Designing a minibinder against a Rubrobacter monooxygenase

Target, a monooxygenase from Rubrobacter: MHVQIITFGLAGLSDEEYRSNCEAIAPAFTQLPGLIGKTWLANAETNTYGGVYLWRDRRAMENYEASDIYRGMLANPHLVGVNARSFSVIEAATSVTSNLDGPDRYEPETRLQYAPGGAVFLP

Starting binder: MSSEERVALAMMLLDQIWFTSSEQIRYRKRLERGGDDERIERILRKLEKMKEKLVEMLIEVIKAEQ

Structure prediction before any mutation:
């Protein structure tokens, strides 16, 4: 498996507009060959948005980077400072920590609550 | 269609979906203020239908490349 992290800022587009757009286009991303899952990211405080993509392999990621939709997104003037990084997955370690979300694993007793500003990374 | 034309189409579809989302937000805020509710709800339904069609076209662009 291969992980891709893409981040960017918004220009001339609000947080609310971007979030609505993400919800609309998410079904189109289900059609990308070799995409296992995408976590959609938002941080209005730092004007930082993006996604964490889980690809079946590096080739599927590279095919996406060459695709018309990716190149069309990069040409969009509302996305500024696009940064893309990719990583191979350390499969054995990742397998140990996969699917840890259960009702009894975490019970907050005294609250320092961290709420991540995006969707949960899919298993 | 050339590669450059397909990229331009993808960018244009993405931009039109963003514009439609922006318009829906504007009209939803007008609806919260009240008055003219039936007309505004009709406009919101038209915008949703338009956005659905644009997303279908984006899906076809993705499929055509494969």
């Amino acid at each position: 498996m291969h992980v891709q992290i893409i981040t960017f800022g918004l220009a001339g587009l609000s947080d609310e507009e971007y979030r609505s757009n993400c919800e609309a286009i998410a079904p189109a991303f289900t059609q990308l060959p070799g995409l296992i899952g995408k976590t959609w990211l938002a941080n209005a405080e730092t004007n930082t948005y993006g996604g964490v993509y889980l690809w079946r392999d590096r080739r599927a990621m590279e095919n996406y980077e060459a695709s018309d939709i990716y190149r069309g997104m990069l040409a969009n003037p509302h996305l500024v400072g696009v940064n893309a990084r990719s990583f191979s997955v350390i499969e054995a370690a990742t397998s140990v920590t996969s699917n840890l979300d259960g009702p009894d694993r975490y019970e907050p007793e005294t609250r320092l609550q961290y709420a991540p500003g995006g969707a949960v990374f899919l298993p | 269609m050339s590669s450059e034309e397909r990229v331009a189409l993808a960018m244009m579809l993405l931009d039109q979906i963003w514009f439609t989302s922006s318009e829906q937000i504007r009209y939803r805020k007008r609806l919260e203020r009240g008055g003219d509710d039936e007309r505004i709800e009709r406009i919101l339904r038209k915008l949703e239908k338009m956005k659905e069609k644009l997303v279908e076209m984006l899906i076809e662009v993705i499929k055509a490349e494969q």

All structures and binding effects described here were computed, and however plausible they seem, none was measured.

Trial 1 made the changes S22→P + I25→V in the binder's first helix, and predicted affinity fell sharply. S22 had hydrogen-bonded to target E17, and the binder's I25 had rested against target E16 and E17. The variant could not be placed reliably on the target. Proline lacks serine's hydroxyl and disrupts helical hydrogen bonding, making it the likelier cause, though this trial did not separate the two.

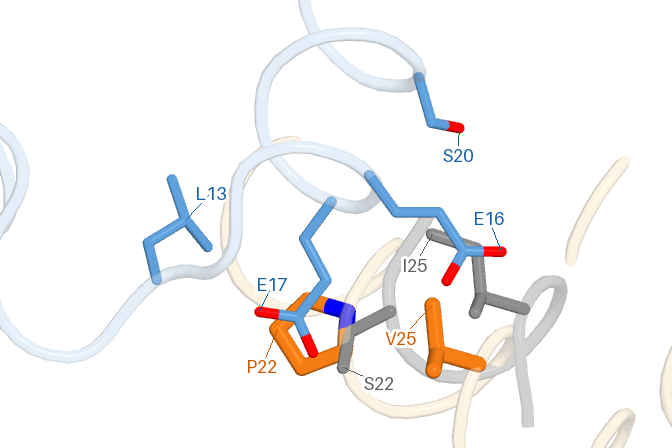
S22→P + I25→V near target E16 and E17, with old side chains in gray, new ones in orange and target residues in blue. Only one of the repeated predictions is pictured each time, with dashes for its possible hydrogen bonds; the description keeps to bonds found in a majority of the models.

Trial 2, L14→P + E65→K, was far less likely to bind, by the model. L14 had packed against target I25 and M73, while E65, in the second helix, had touched target S67 and hydrogen-bonded to the backbone of D68. Lysine might have suited that acidic neighbor, but no dependable complex emerged to show it. A helix distorted by proline was again a plausible explanation.

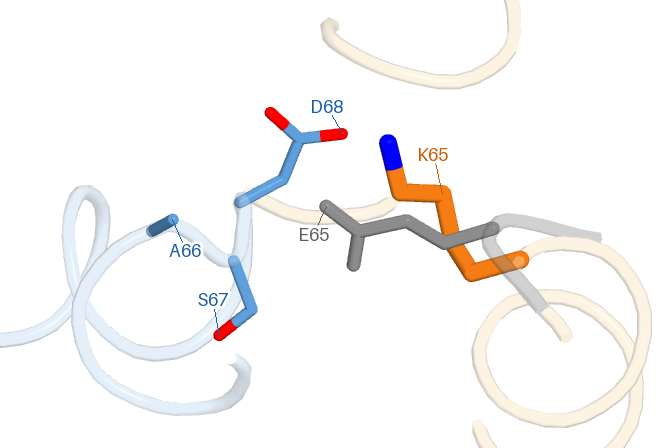
E65→K beside target S67 and D68.

In trial 3, R6→K left predicted affinity about level. Arginine in the first helix had formed a salt bridge with target D68, which the shorter lysine only grazed. That bridge was apparently dispensable.

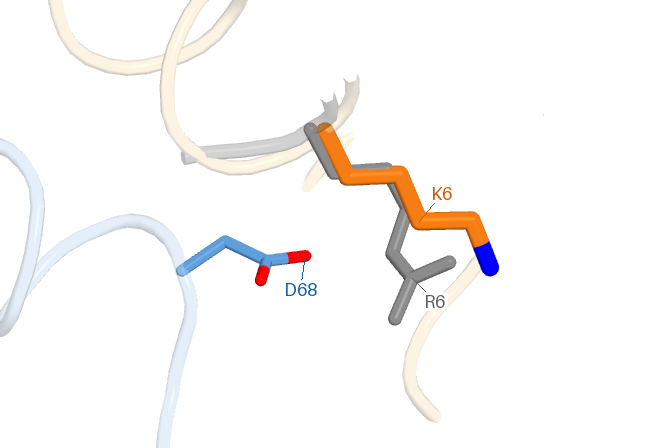
R6→K beside target D68.

Trial 4 combined K29→R + E65→Q, with little predicted effect. Arginine preserved the salt bridge to target E16. Glutamine kept the contacts with target S67 and D68, including the backbone hydrogen bond, while removing a negative charge next to D68. Any relief of repulsion brought the pair no net benefit.

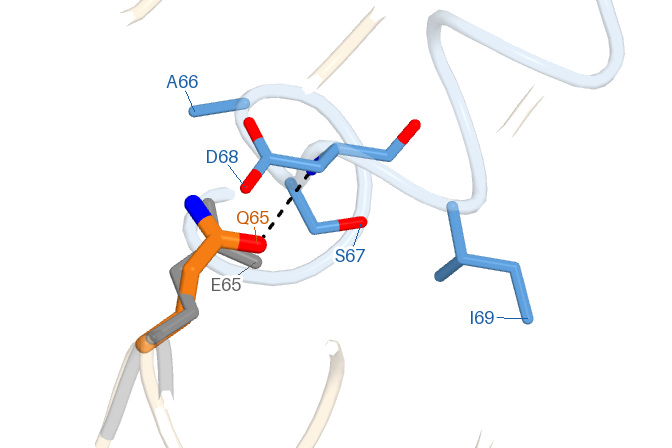
E65→Q near target S67, D68 and I69.

V55→I, in trial 5, was expected neither to help nor to hurt. Valine in the second helix had touched target A24, and isoleucine also reached target I25. The site seemed to accept a slightly larger hydrophobic group without rewarding it.

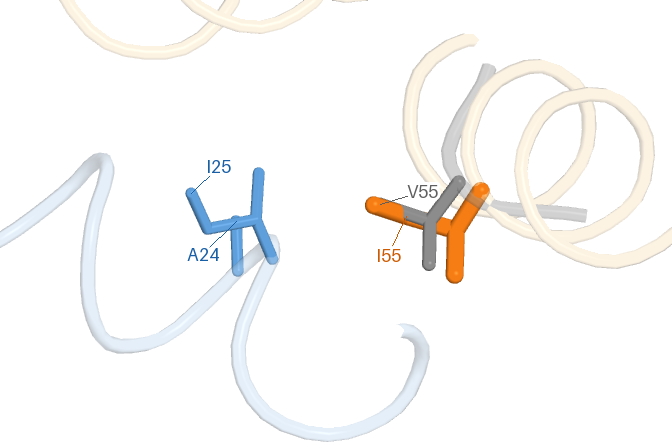
V55→I next to target A24 and I25.

With A10→P + Q24→Y in trial 6, predicted affinity decreased greatly. Proline still touched target D68, as alanine had, while tyrosine gave up Q24's faint contact with target S20. Binder R28 gained a salt bridge to target E16, but V7 lost its packing on target D68 and M11 on target G72. These losses on either side of position 10 suggested that proline had disturbed the first helix.

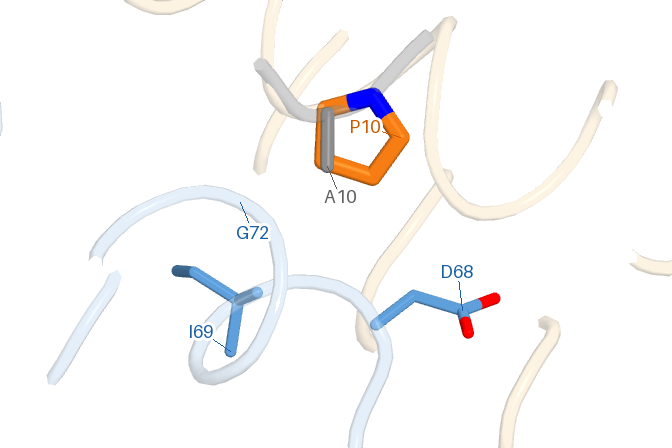
A10→P near target D68, I69 and G72.

Trial 7 introduced L14→E + I59→T, and predicted affinity dropped steeply, with no trustworthy binding geometry. L14 had met target I25 and M73, and I59 had met target A28 and Q31. Both changes put polar groups into packed positions. Burying a carboxylate among nonpolar side chains was probably especially costly, but threonine may have contributed.

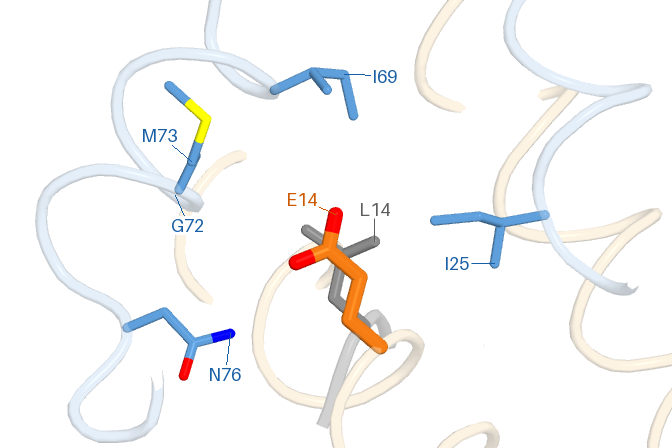
L14→E among target I25, I69, G72 and M73.

Q24→S, in trial 8, hardly moved predicted affinity. Serine let go of the marginal contact with target S20, and binder V55 slipped off target A24. Position 24 evidently offered little to the interface, which strengthened the suspicion against proline in trial 6.

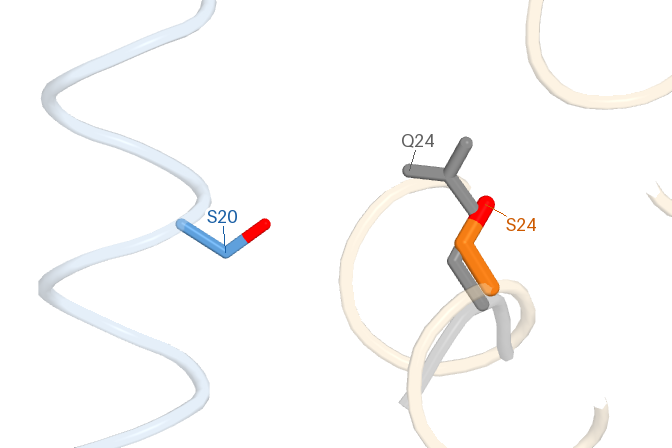
Q24→S near target S20.

Trial 9 paired L14→F + D15→L. Predicted affinity rose, and this design replaced the starting binder as the incumbent. Phenylalanine kept leucine's contacts with target I25 and M73 and extended to I69 and G72, while binder A10 gained contact with target I69. L15, like the aspartate before it, only brushed the target loop at N76 and H78, now also P77. Fuller packing at 14 could have helped, as could removing a charge at 15 with a residue that favors helices.

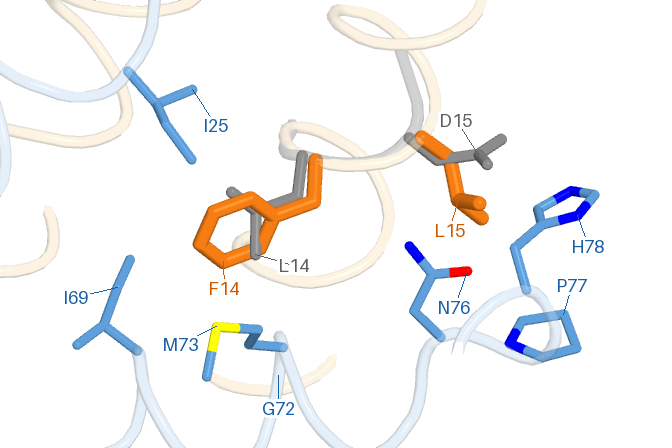
L14→F + D15→L beside target I25, I69, M73 and the N76–H78 loop.

In trial 10, M11→L + F14→L gave about the same predicted affinity as the new incumbent. L11 retained methionine's contacts with target G72 and A75 and added N76, whereas L14 touched its surroundings only lightly. Binder A10 shifted from target I69 to D68. Either L11 compensated for the missing ring, or L15 had supplied much of the earlier gain. The incumbent kept M11 and F14.

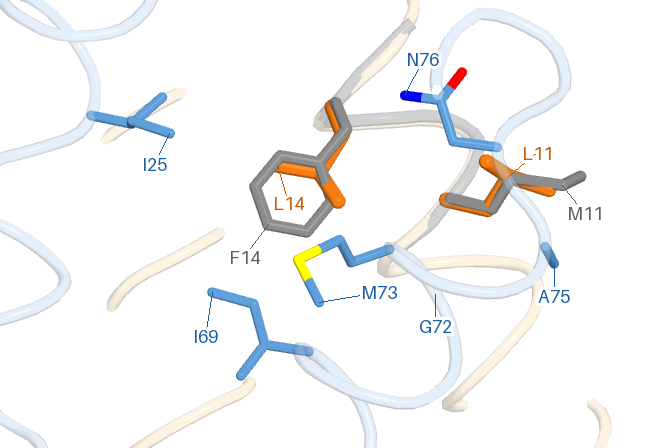
M11→L + F14→L near target I25, G72, M73, A75 and N76.

V55→Q, in trial 11, was expected to hurt. Glutamine exchanged nonpolar packing on target A24 for a hydrogen bond to its backbone, and binder L58 picked up target I25. Since valine and isoleucine had both been acceptable, the new bond probably failed to repay the cost of taking a polar amide out of water.

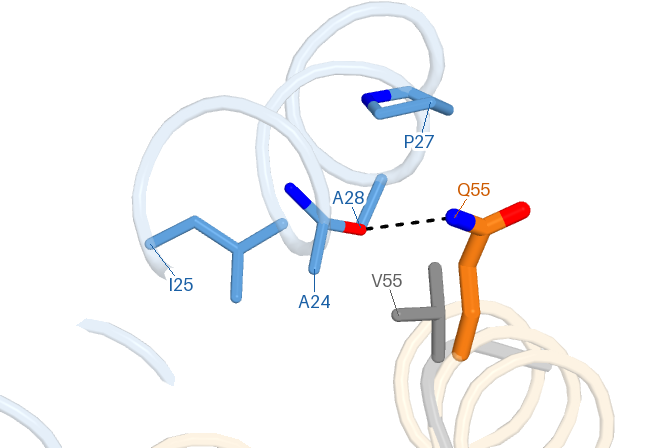
V55→Q near target A24, I25 and A28.

Predicted affinity increased with W18→M in trial 12, and the change was carried forward. Tryptophan in the first helix had contacted target L13, Y18, N21, H78 and L79, with a hydrogen bond to N21. Methionine kept L13, N21 and H78, and the bond to N21 now involved backbone. Binder L15 settled onto target N76 and binder S21 onto target S20 and N21, although V55 lost target A24. The slimmer, flexible side chain may have let the helix sit closer.

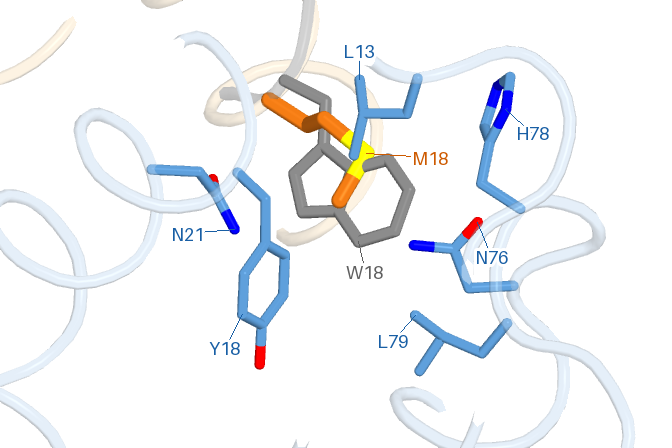
W18→M among target L13, Y18, N21, H78 and L79.

Trial 13, K53→R, made no appreciable difference to predicted affinity. Neither residue at this second-helix position made lasting contact with the target, and the charge was conserved.

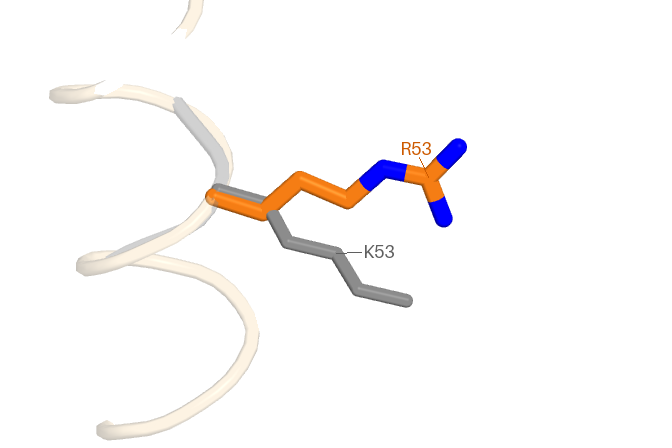
K53→R, with no target residue close enough to be drawn.

Trial 14 tested I25→V alone, and predicted affinity held steady. Valine still lay against target E16 and E17, though binder S22 lost its hydrogen bond to E17 and I62 its contact with target L32. This tolerance, albeit in a later design, pointed to proline as the trouble in trial 1.

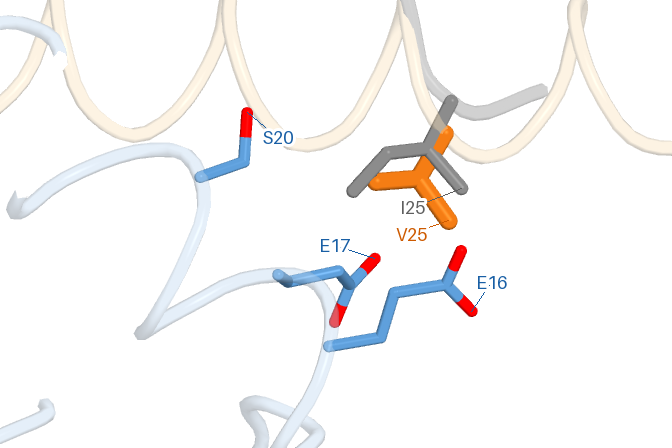
I25→V beside target E16 and E17.

V7→A + I62→W, in trial 15, made binding much less likely, by the model. Alanine kept valine's contacts with target D68 and R71. In the second helix, tryptophan lost isoleucine's contact with target A28, spread toward P33 and S67, and hydrogen-bonded to the backbone of Q31. Binder L15 came off target N76, and K63 off target Q31. The bulky ring may have unseated the binder despite its own wider reach, although V7→A was never tested alone.

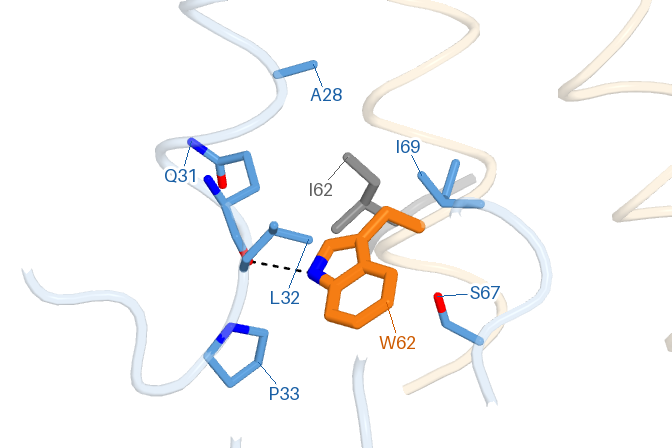
I62→W among target A28, Q31, L32, P33, S67 and I69.

Trial 16 made M11→A + V61→L, raising predicted affinity and producing a new incumbent. Alanine kept target G72 but released A75, and leucine in the second helix packed on target I69, as valine had. Binder L15 gained target P77, E65 gained a hydrogen bond to the backbone of target I69, and I62 lost target L32. A small residue opposite glycine may have allowed a closer approach, or leucine may have fitted I69 better. Neither change could be credited individually.

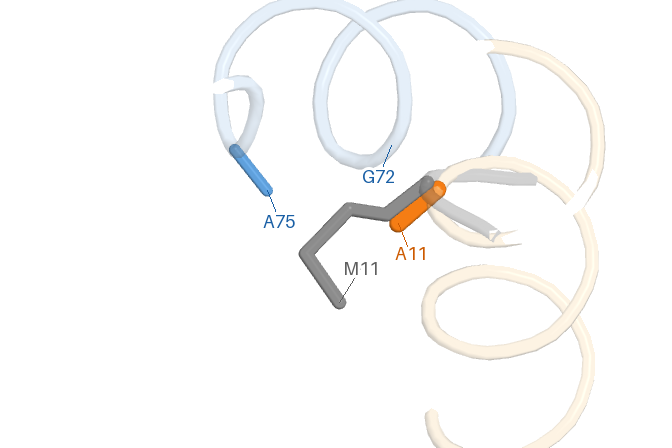
M11→A opposite target G72 and A75.

In trial 17, I62→L lowered predicted affinity. Leucine kept target Q31 and I69 but traded A28 for L32. Binder Q66 gained a hydrogen bond to the backbone of target Q31, while E65 lost its bond to target I69. Both replacements at position 62 had abandoned A28, suggesting that isoleucine's branching suited this spot.

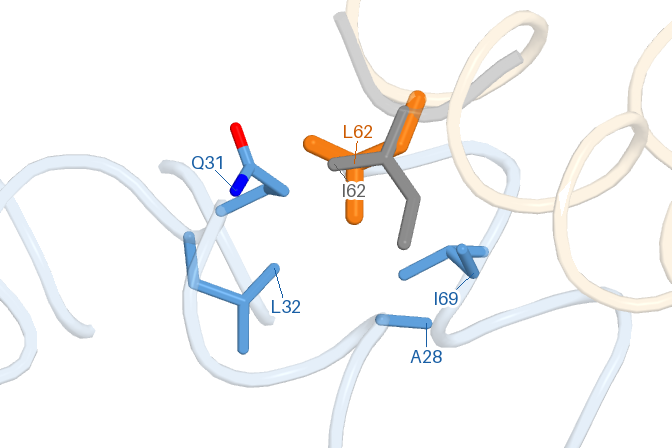
I62→L near target A28, Q31, L32 and I69.

The best design was that of trial 16, carrying M11→A + L14→F + D15→L + W18→M + V61→L. Its predicted affinity was far higher than the starting binder's, and its interface was modelled with confidence.

Final binder: MSSEERVALAAMLFLQIMFTSSEQIRYRKRLERGGDDERIERILRKLEKMKEKLVEMLIELIKAEQ

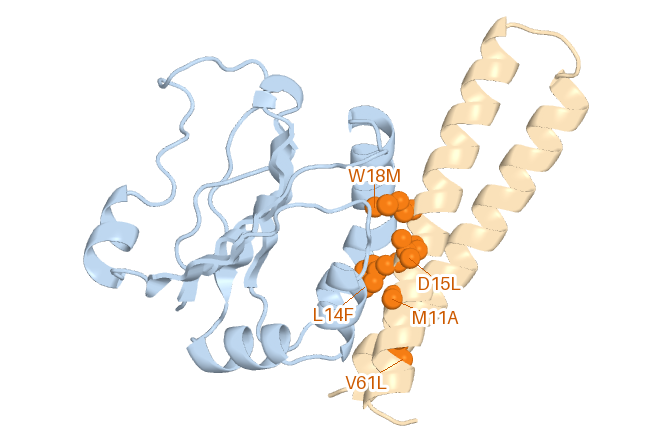
The final complex, with the target in pale blue, the binder in pale orange and side chains that differ from the start as orange spheres.

Overall, the predictions favored two intact helices presenting nonpolar side chains to the target surface around I25, A28, I69, G72 and M73. Binder position 14 suited phenylalanine, with leucine acceptable alongside L11. Methionine was preferred to tryptophan at 18, between target L13, N21 and H78, and isoleucine was preferred at 62, against target A28, Q31 and I69. L15 on the target's N76–P77 loop, A11 opposite G72 and L61 on I69 belonged to favorable pairs whose individual shares remained unknown. Position 55 suited valine or isoleucine.

Around that core, binder R6 and E65 met target D68 and K29 met target E16, and all tolerated conservative changes without gain. The predictions argued against proline within the first helix, a polar amide at 55 and, less certainly, polar residues at 14 and 59 or a bulky ring at 62. An added hydrogen bond or a wider reach did not by itself improve predicted binding.